The part of TerB that this binder covers is a helical face with a greasy centre and charged edges. Leu82, Ala83 and Ile86 of the target supply the grease. Arg85, Arg89 and Arg90 surround it with positive charge, with Glu93 close by. To one side is a loop carrying Asp37, Gly38 and Asp39, and Lys127 sits at another edge. TerB is a bacterial protein associated with tellurite resistance, and the stretch modelled here may be only one domain of it.

Target sequence: MFGRLKERLTGGAKRLSGRTDLLEGIAAASVLGGAADGDLSDDEAMVALDRLKAHEALSAAFTATQIEQAFDKQAARAKQGLAGRIGLRREIEQVGSSASEEDREMLLVIAIDVVCADGDISEAERKALNTIGQAVNLPVARYLE

The binder is a 73-residue helical miniprotein. Its first helix laid Leu16, Glu19, Phe20 and Leu23 against the target's Leu82. Its second helix carried most of the rest: Glu31 and Glu34 near Arg90, Val35 and Val38 over Ile86, Ala39 and Leu42 on Leu82, and then Asp44, Tyr45, Lys46 and Arg49 reaching Lys127 and the acidic loop.

Starting binder: SEEEVEEEAYRLLRELIREFRELYRAAKPGEREEVYEVAKDLFDYKFKRKYSEELYERLREELLRELEKIRAQ

No one has measured any of this: the structures and the binding outcomes below all came out of a computer model. Each round made one edit to the template, meaning the best design so far, and was compared with that template.

The first round put methionine in place of Glu34, on the binder's second helix. Glu34 formed a salt bridge with the target's Arg90 but also sat near Glu93, a like charge. With methionine there, the binder was predicted to grip the target better, and the edit went into the template. Met34 lay against Ile86 and Arg89 instead, and the binder's Leu23 picked up contact with Ile86. Probably the greasy contact, plus relief from Glu93, was worth more than the salt bridge.

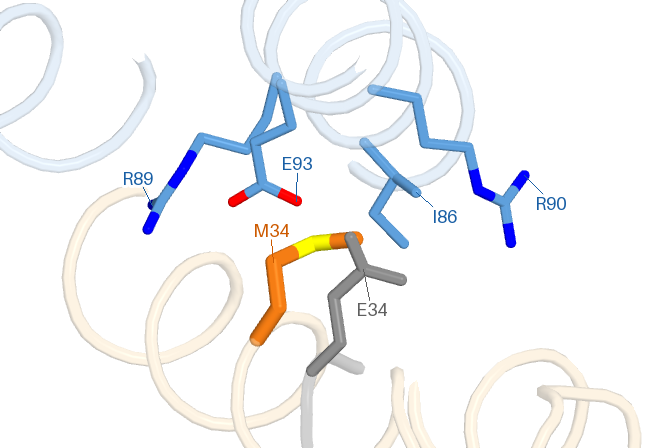
Glutamate 34 (gray) replaced by methionine (orange), with target residues Ile86, Arg89, Arg90 and Glu93 in blue. Here and below, any dashes link polar atoms that lie close in one sampled model; the description keeps to bonds found in a majority of the models.

Next came leucine in place of Val35, one position along the same helix, where the valine rested on the target's Ile86. Modeling suggested that the binder lost a great deal of affinity with this edit, so the template kept its valine. Oddly, Leu35 still touched Ile86 and added Leu82, while Leu23 lost its hold on Ile86. The contact list doesn't account for so large a drop; a tight spot with little room for extra bulk is a reasonable guess.

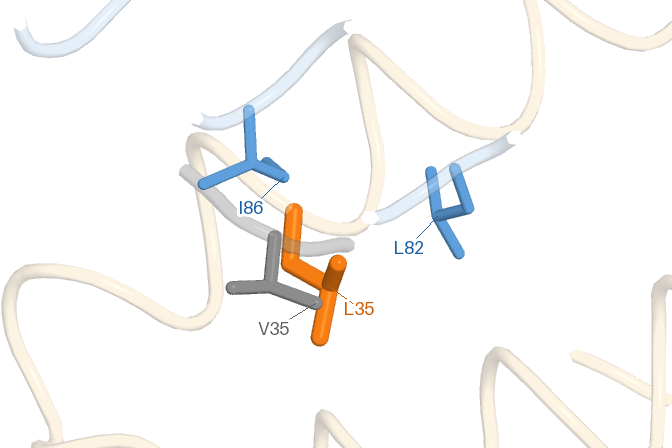
Leucine in place of Val35, with target residues Leu82 and Ile86.

The third round moved to the first helix, with asparagine in place of Glu19. The glutamate's side chain hydrogen-bonded to the target's backbone at Leu82 and Ala83, and it also lay against Leu82. Taken alone, the asparagine variant was predicted to bind about as tightly as the template, which stayed unchanged. Asn19 kept only a slight contact with Leu82. The model therefore seemed to put little value on those hydrogen bonds, though the contacts don't say what made up for them.

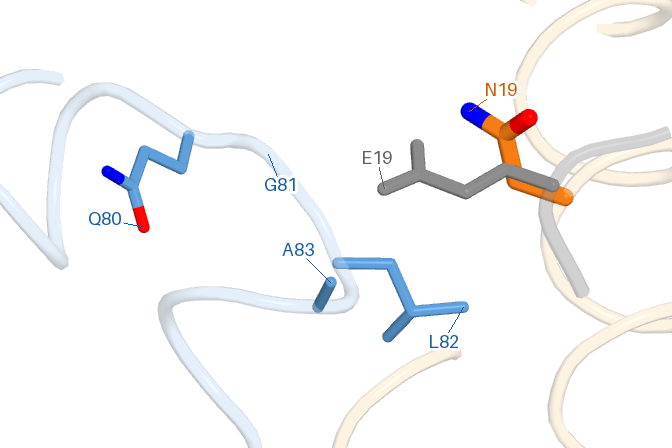
Asparagine in place of Glu19, with target residues Gln80, Gly81, Leu82 and Ala83.

Back at position 34, the edit was glutamine in place of Met34, which had been resting on Ile86 and Arg89. Recognition of the target was predicted to deteriorate, and methionine stayed. Gln34 hydrogen-bonded to both Arg90 and Glu93, but its contact with Ile86 was gone, and Leu16 and Leu23 each lost a contact as well. The likely reason is that a polar side chain made a poor substitute for a greasy one beside Ile86.

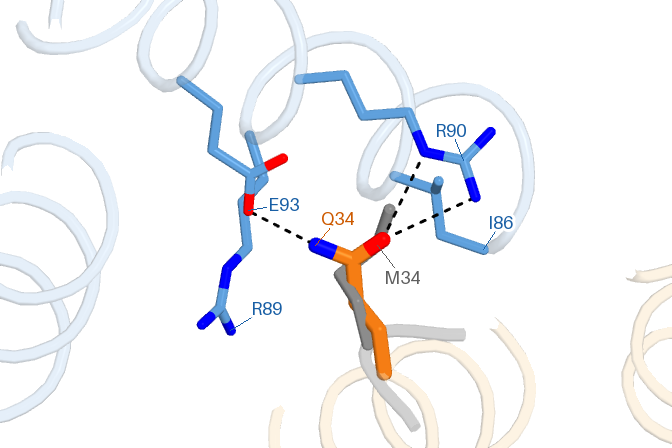
Glutamine in place of Met34, with target residues Ile86, Arg89, Arg90 and Glu93.

The fifth round tried valine in place of Ala39, a small residue in the second helix that sat on the target's Leu82. Edited this way, the binder was expected to bind just as strongly, and the template did not change. Val39 still covered Leu82, but Leu16 and Phe20 from the first helix no longer reached it. Perhaps the added bulk simply took over surface that those two had been covering.

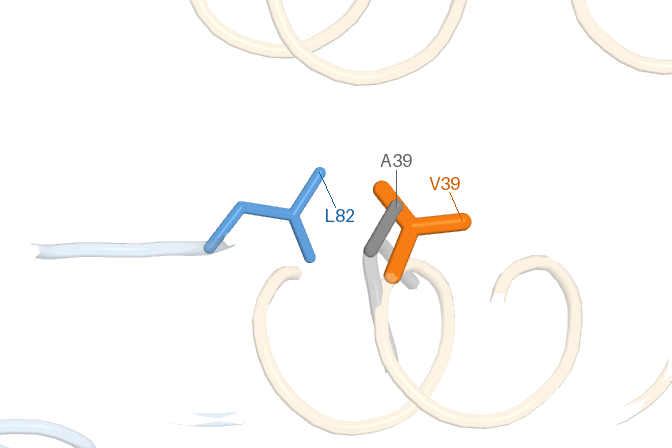
Valine in place of Ala39, with target residue Leu82.

Then tryptophan in place of Val38, in the middle of the second helix, where the valine touched Leu82, Arg85 and Ile86. Predicted outcome: a large loss of affinity, and the valine was kept. Trp38 actually reached more of the target, adding Leu32 and Thr131, but the whole binder shifted to let it in. Leu16 and Ala39 came away from Leu82, Met34 came away from Ile86, and Glu31 ended up near Glu93, a like charge. The side chain was probably too big for the space.

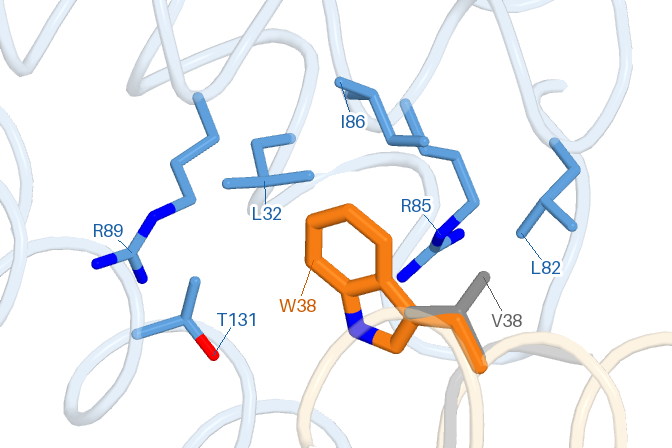
Tryptophan in place of Val38, the old binder laid onto the new pose, with target residues Leu32, Leu82, Arg85, Ile86, Arg89 and Thr131.

Round seven put serine in place of Asp44, which at this stage made only a weak contact with the target's Lys127. With serine, the binder was predicted to grip the target about the same, so the aspartate stayed. Ser44 had no lasting contact with the target. Leu42 also lost Arg85, and Lys46 lost its salt bridge with Asp39. Giving up a charge that was only loosely engaged probably cost little.

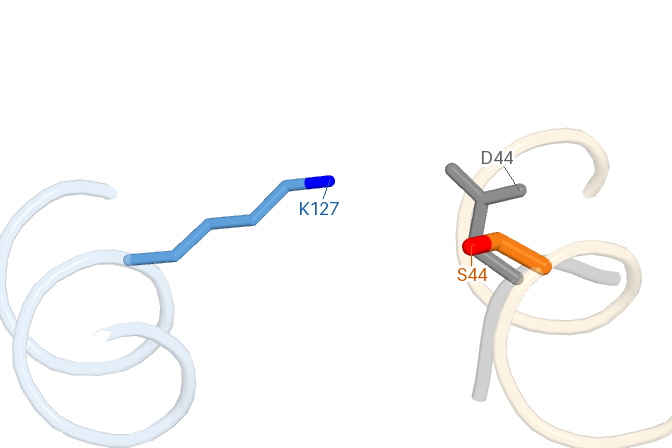
Serine in place of Asp44, with target residue Lys127.

Position 38 came up again, this time with arginine in place of the valine, which was still touching Leu82, Arg85 and Ile86. Modeling suggested a large loss of affinity, and the template held on to Val38. The model couldn't settle on a reliable placement for this variant, so there are no new contacts worth reading. A long, positively charged side chain next to the target's own arginines would be expected to fit badly there.

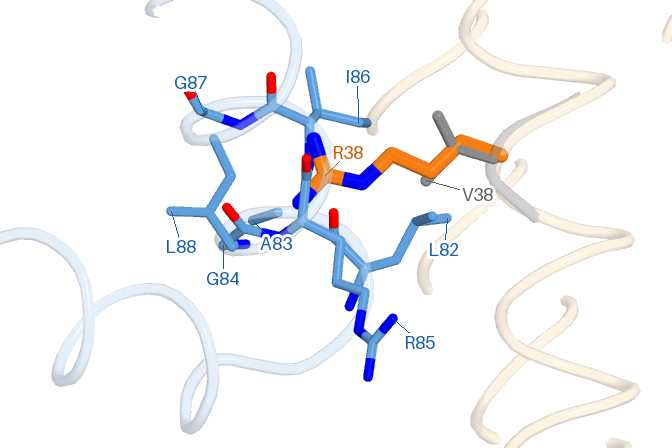
Arginine in place of Val38, laid onto the earlier design's pose, with target residues Leu82, Ala83, Gly84, Arg85, Ile86, Gly87 and Leu88.

The ninth round went to the far end of the chain, with methionine in place of Arg71 in the third helix. That arginine had no lasting contact with the target. The methionine variant, taken alone, was predicted to bind about as tightly as the template, which was left as it was. Met71 didn't touch the target either, and the one change at the interface was that Lys46 lost its salt bridge with Asp39. A residue this far from the interface would be expected to matter little.

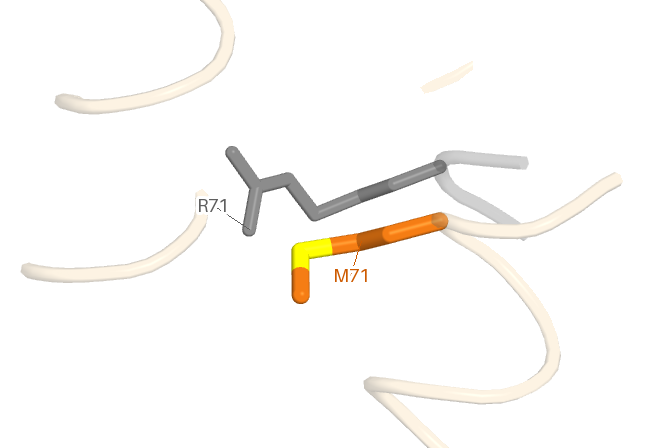
Methionine in place of Arg71, with no target residue close enough to be drawn.

Position 35 got a second look, with tryptophan in place of the valine that sat on Ile86. Recognition was predicted to deteriorate badly, and Val35 remained. Here too the model gave no placement to trust, so the contacts can't explain the result. Since leucine had also done badly here, lack of room is still the simplest inference.

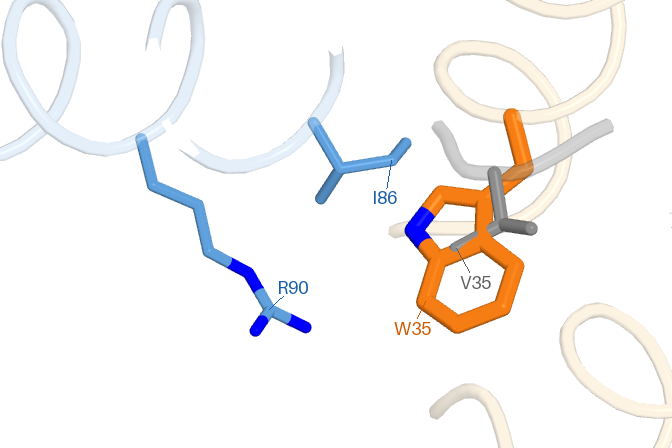
Tryptophan in place of Val35, with target residues Ile86 and Arg90.

The next edit was isoleucine in place of Met34, which was still resting on Ile86 and Arg89. The edited binder was expected to bind less strongly, so methionine stayed in the template. Ile34 touched Arg89 and Glu93 but not Ile86, and Lys46 again lost its salt bridge with Asp39. Isoleucine is just as greasy as methionine, so the likelier problem was its stiffer, branched shape.

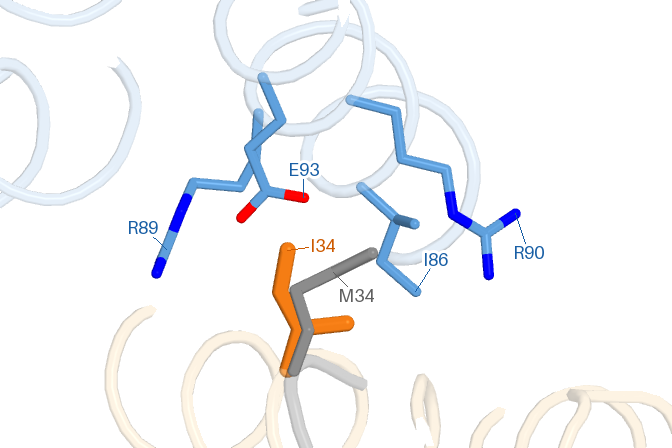
Isoleucine in place of Met34, with target residues Ile86, Arg89, Arg90 and Glu93.

Round twelve put tyrosine in place of Leu42, further down the second helix, where the leucine lay against Leu82 and Arg85. Predicted outcome: a gain of affinity, and the edit joined the template. Tyr42 kept both contacts and added Gly81, although Phe20 and Val38 both let go of Leu82. The broad aromatic ring probably covered this patch better, and rings often sit well against arginine.

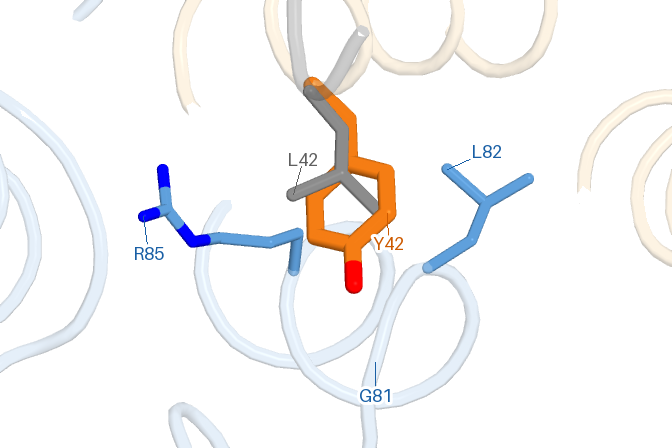
Tyrosine in place of Leu42, with target residues Gly81, Leu82 and Arg85.

After that came asparagine in place of Arg49, near the end of the second helix, which made only a slight contact with the target's Asp37. With asparagine, the binder was predicted to grip the target about as well as before, and the arginine was kept. Asn49 had no lasting contact, while Tyr45 gained a hydrogen bond to Arg85. A weakly engaged charge was probably cheap to lose.

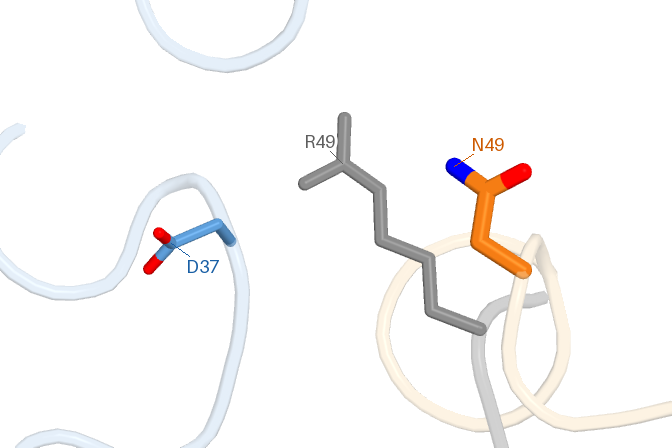
Asparagine in place of Arg49, with target residue Asp37.

Tryptophan in place of Val38 was then tried a second time, now with Tyr42 in the template. The valine was touching Arg85, Ile86 and Arg89. Modeling suggested that the binder again lost much of its affinity, and the valine stayed. Trp38 touched Ile86, Arg89 and Glu93, and Tyr45 gained contacts in the loop, but Met34 lost both Ile86 and Arg89 and Leu23 lost Ile86. The bulky ring seems to have pushed its neighbours off the greasy patch.

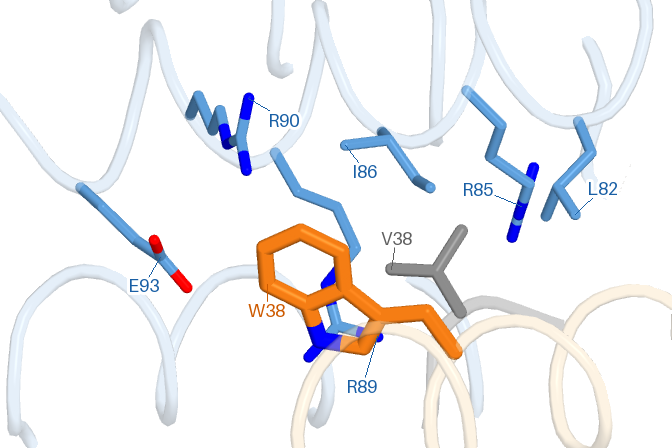
Tryptophan in place of Val38 in the Tyr42 template, with target residues Leu82, Arg85, Ile86, Arg89, Arg90 and Glu93.

The fifteenth round put serine in place of Tyr45, whose ring lay against the target's Ala36 and Arg85. Taken alone, the serine variant was predicted to bind more tightly than the template, and it became the new one. Ser45 hydrogen-bonded to Arg85, and its backbone paired with that of Gly38. Phe20 returned to Leu82, and Arg49 formed a salt bridge with Asp37. A smaller side chain may have let the binder sit closer to the loop, but that is only an inference.

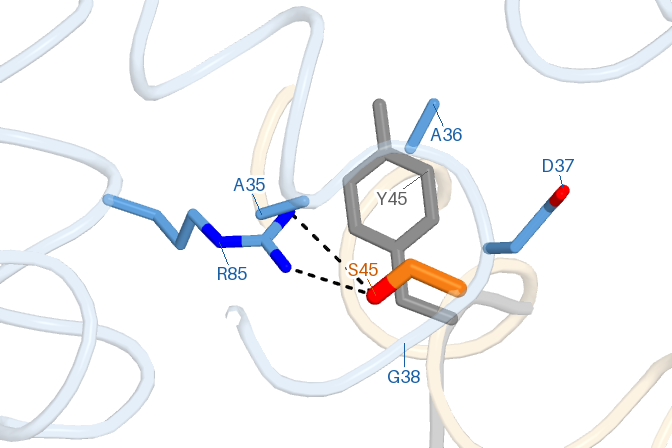
Serine in place of Tyr45, with target residues Ala35, Ala36, Asp37, Gly38 and Arg85.

Round sixteen tried leucine in place of Lys40, a second-helix residue with no lasting contact with the target. Recognition was predicted to continue essentially unaltered, and the lysine was kept. Leu40 didn't reach the target either. Around it, Glu37 gained a salt bridge with Arg89 while Ser45 lost its backbone bond to Gly38, and those two changes may have offset each other.

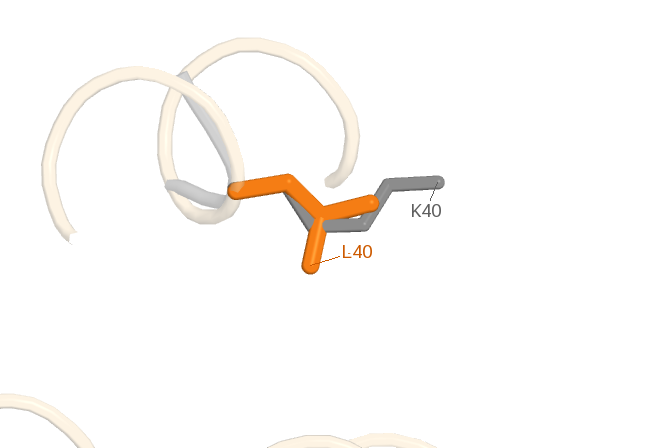
Leucine in place of Lys40, with no target residue close enough to be drawn.

That left the serine variant from round fifteen as the best design overall. It carried Met34, Tyr42 and Ser45, and was predicted to bind far better than the starting binder.

Final binder: SEEEVEEEAYRLLRELIREFRELYRAAKPGEREMVYEVAKDYFDSKFKRKYSEELYERLREELLRELEKIRAQ

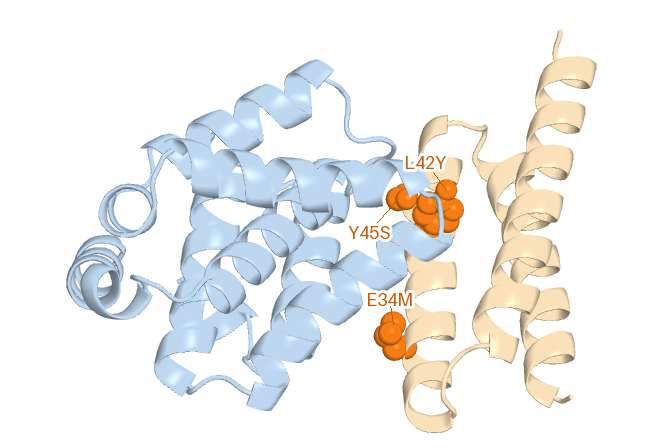
The whole final complex, with the target in pale blue, the binder in pale orange and the side chains that differ from the start as orange spheres.

So what does this target want from a binder? The predictions favor a snug, greasy strip along the second helix, facing Leu82 and Ile86. Position 34 wants a flexible, greasy side chain: methionine beat glutamate, glutamine and isoleucine, and none of those three touched Ile86. Positions 35 and 38 want valine. Everything larger that was tried there was predicted to be far worse, even when it touched more of the target, so don't judge an edit by its number of contacts.

Position 42 favors a broad aromatic over leucine, against Leu82 and Arg85. Position 45, beside the loop, favors a small polar residue over a tyrosine, though why is less certain. Position 39 tolerated either alanine or valine.

Around the rim, the final model paired Glu31 with Arg90, Asp41 and Asp44 with Lys127, Lys46 with Asp39, and Arg49 with Asp37. Those pairings suit the target's charges, but treat them as secondary: removing the charge at 44 or 49 made little predicted difference, at a stage when both were only loosely engaged, and 31, 41 and 46 were never edited. Glu19 also looked replaceable. The things to avoid are bulk at 35 and 38, positive charge at 38 facing the target's arginines, and giving up the greasy contact with Ile86 for polar ones at 34.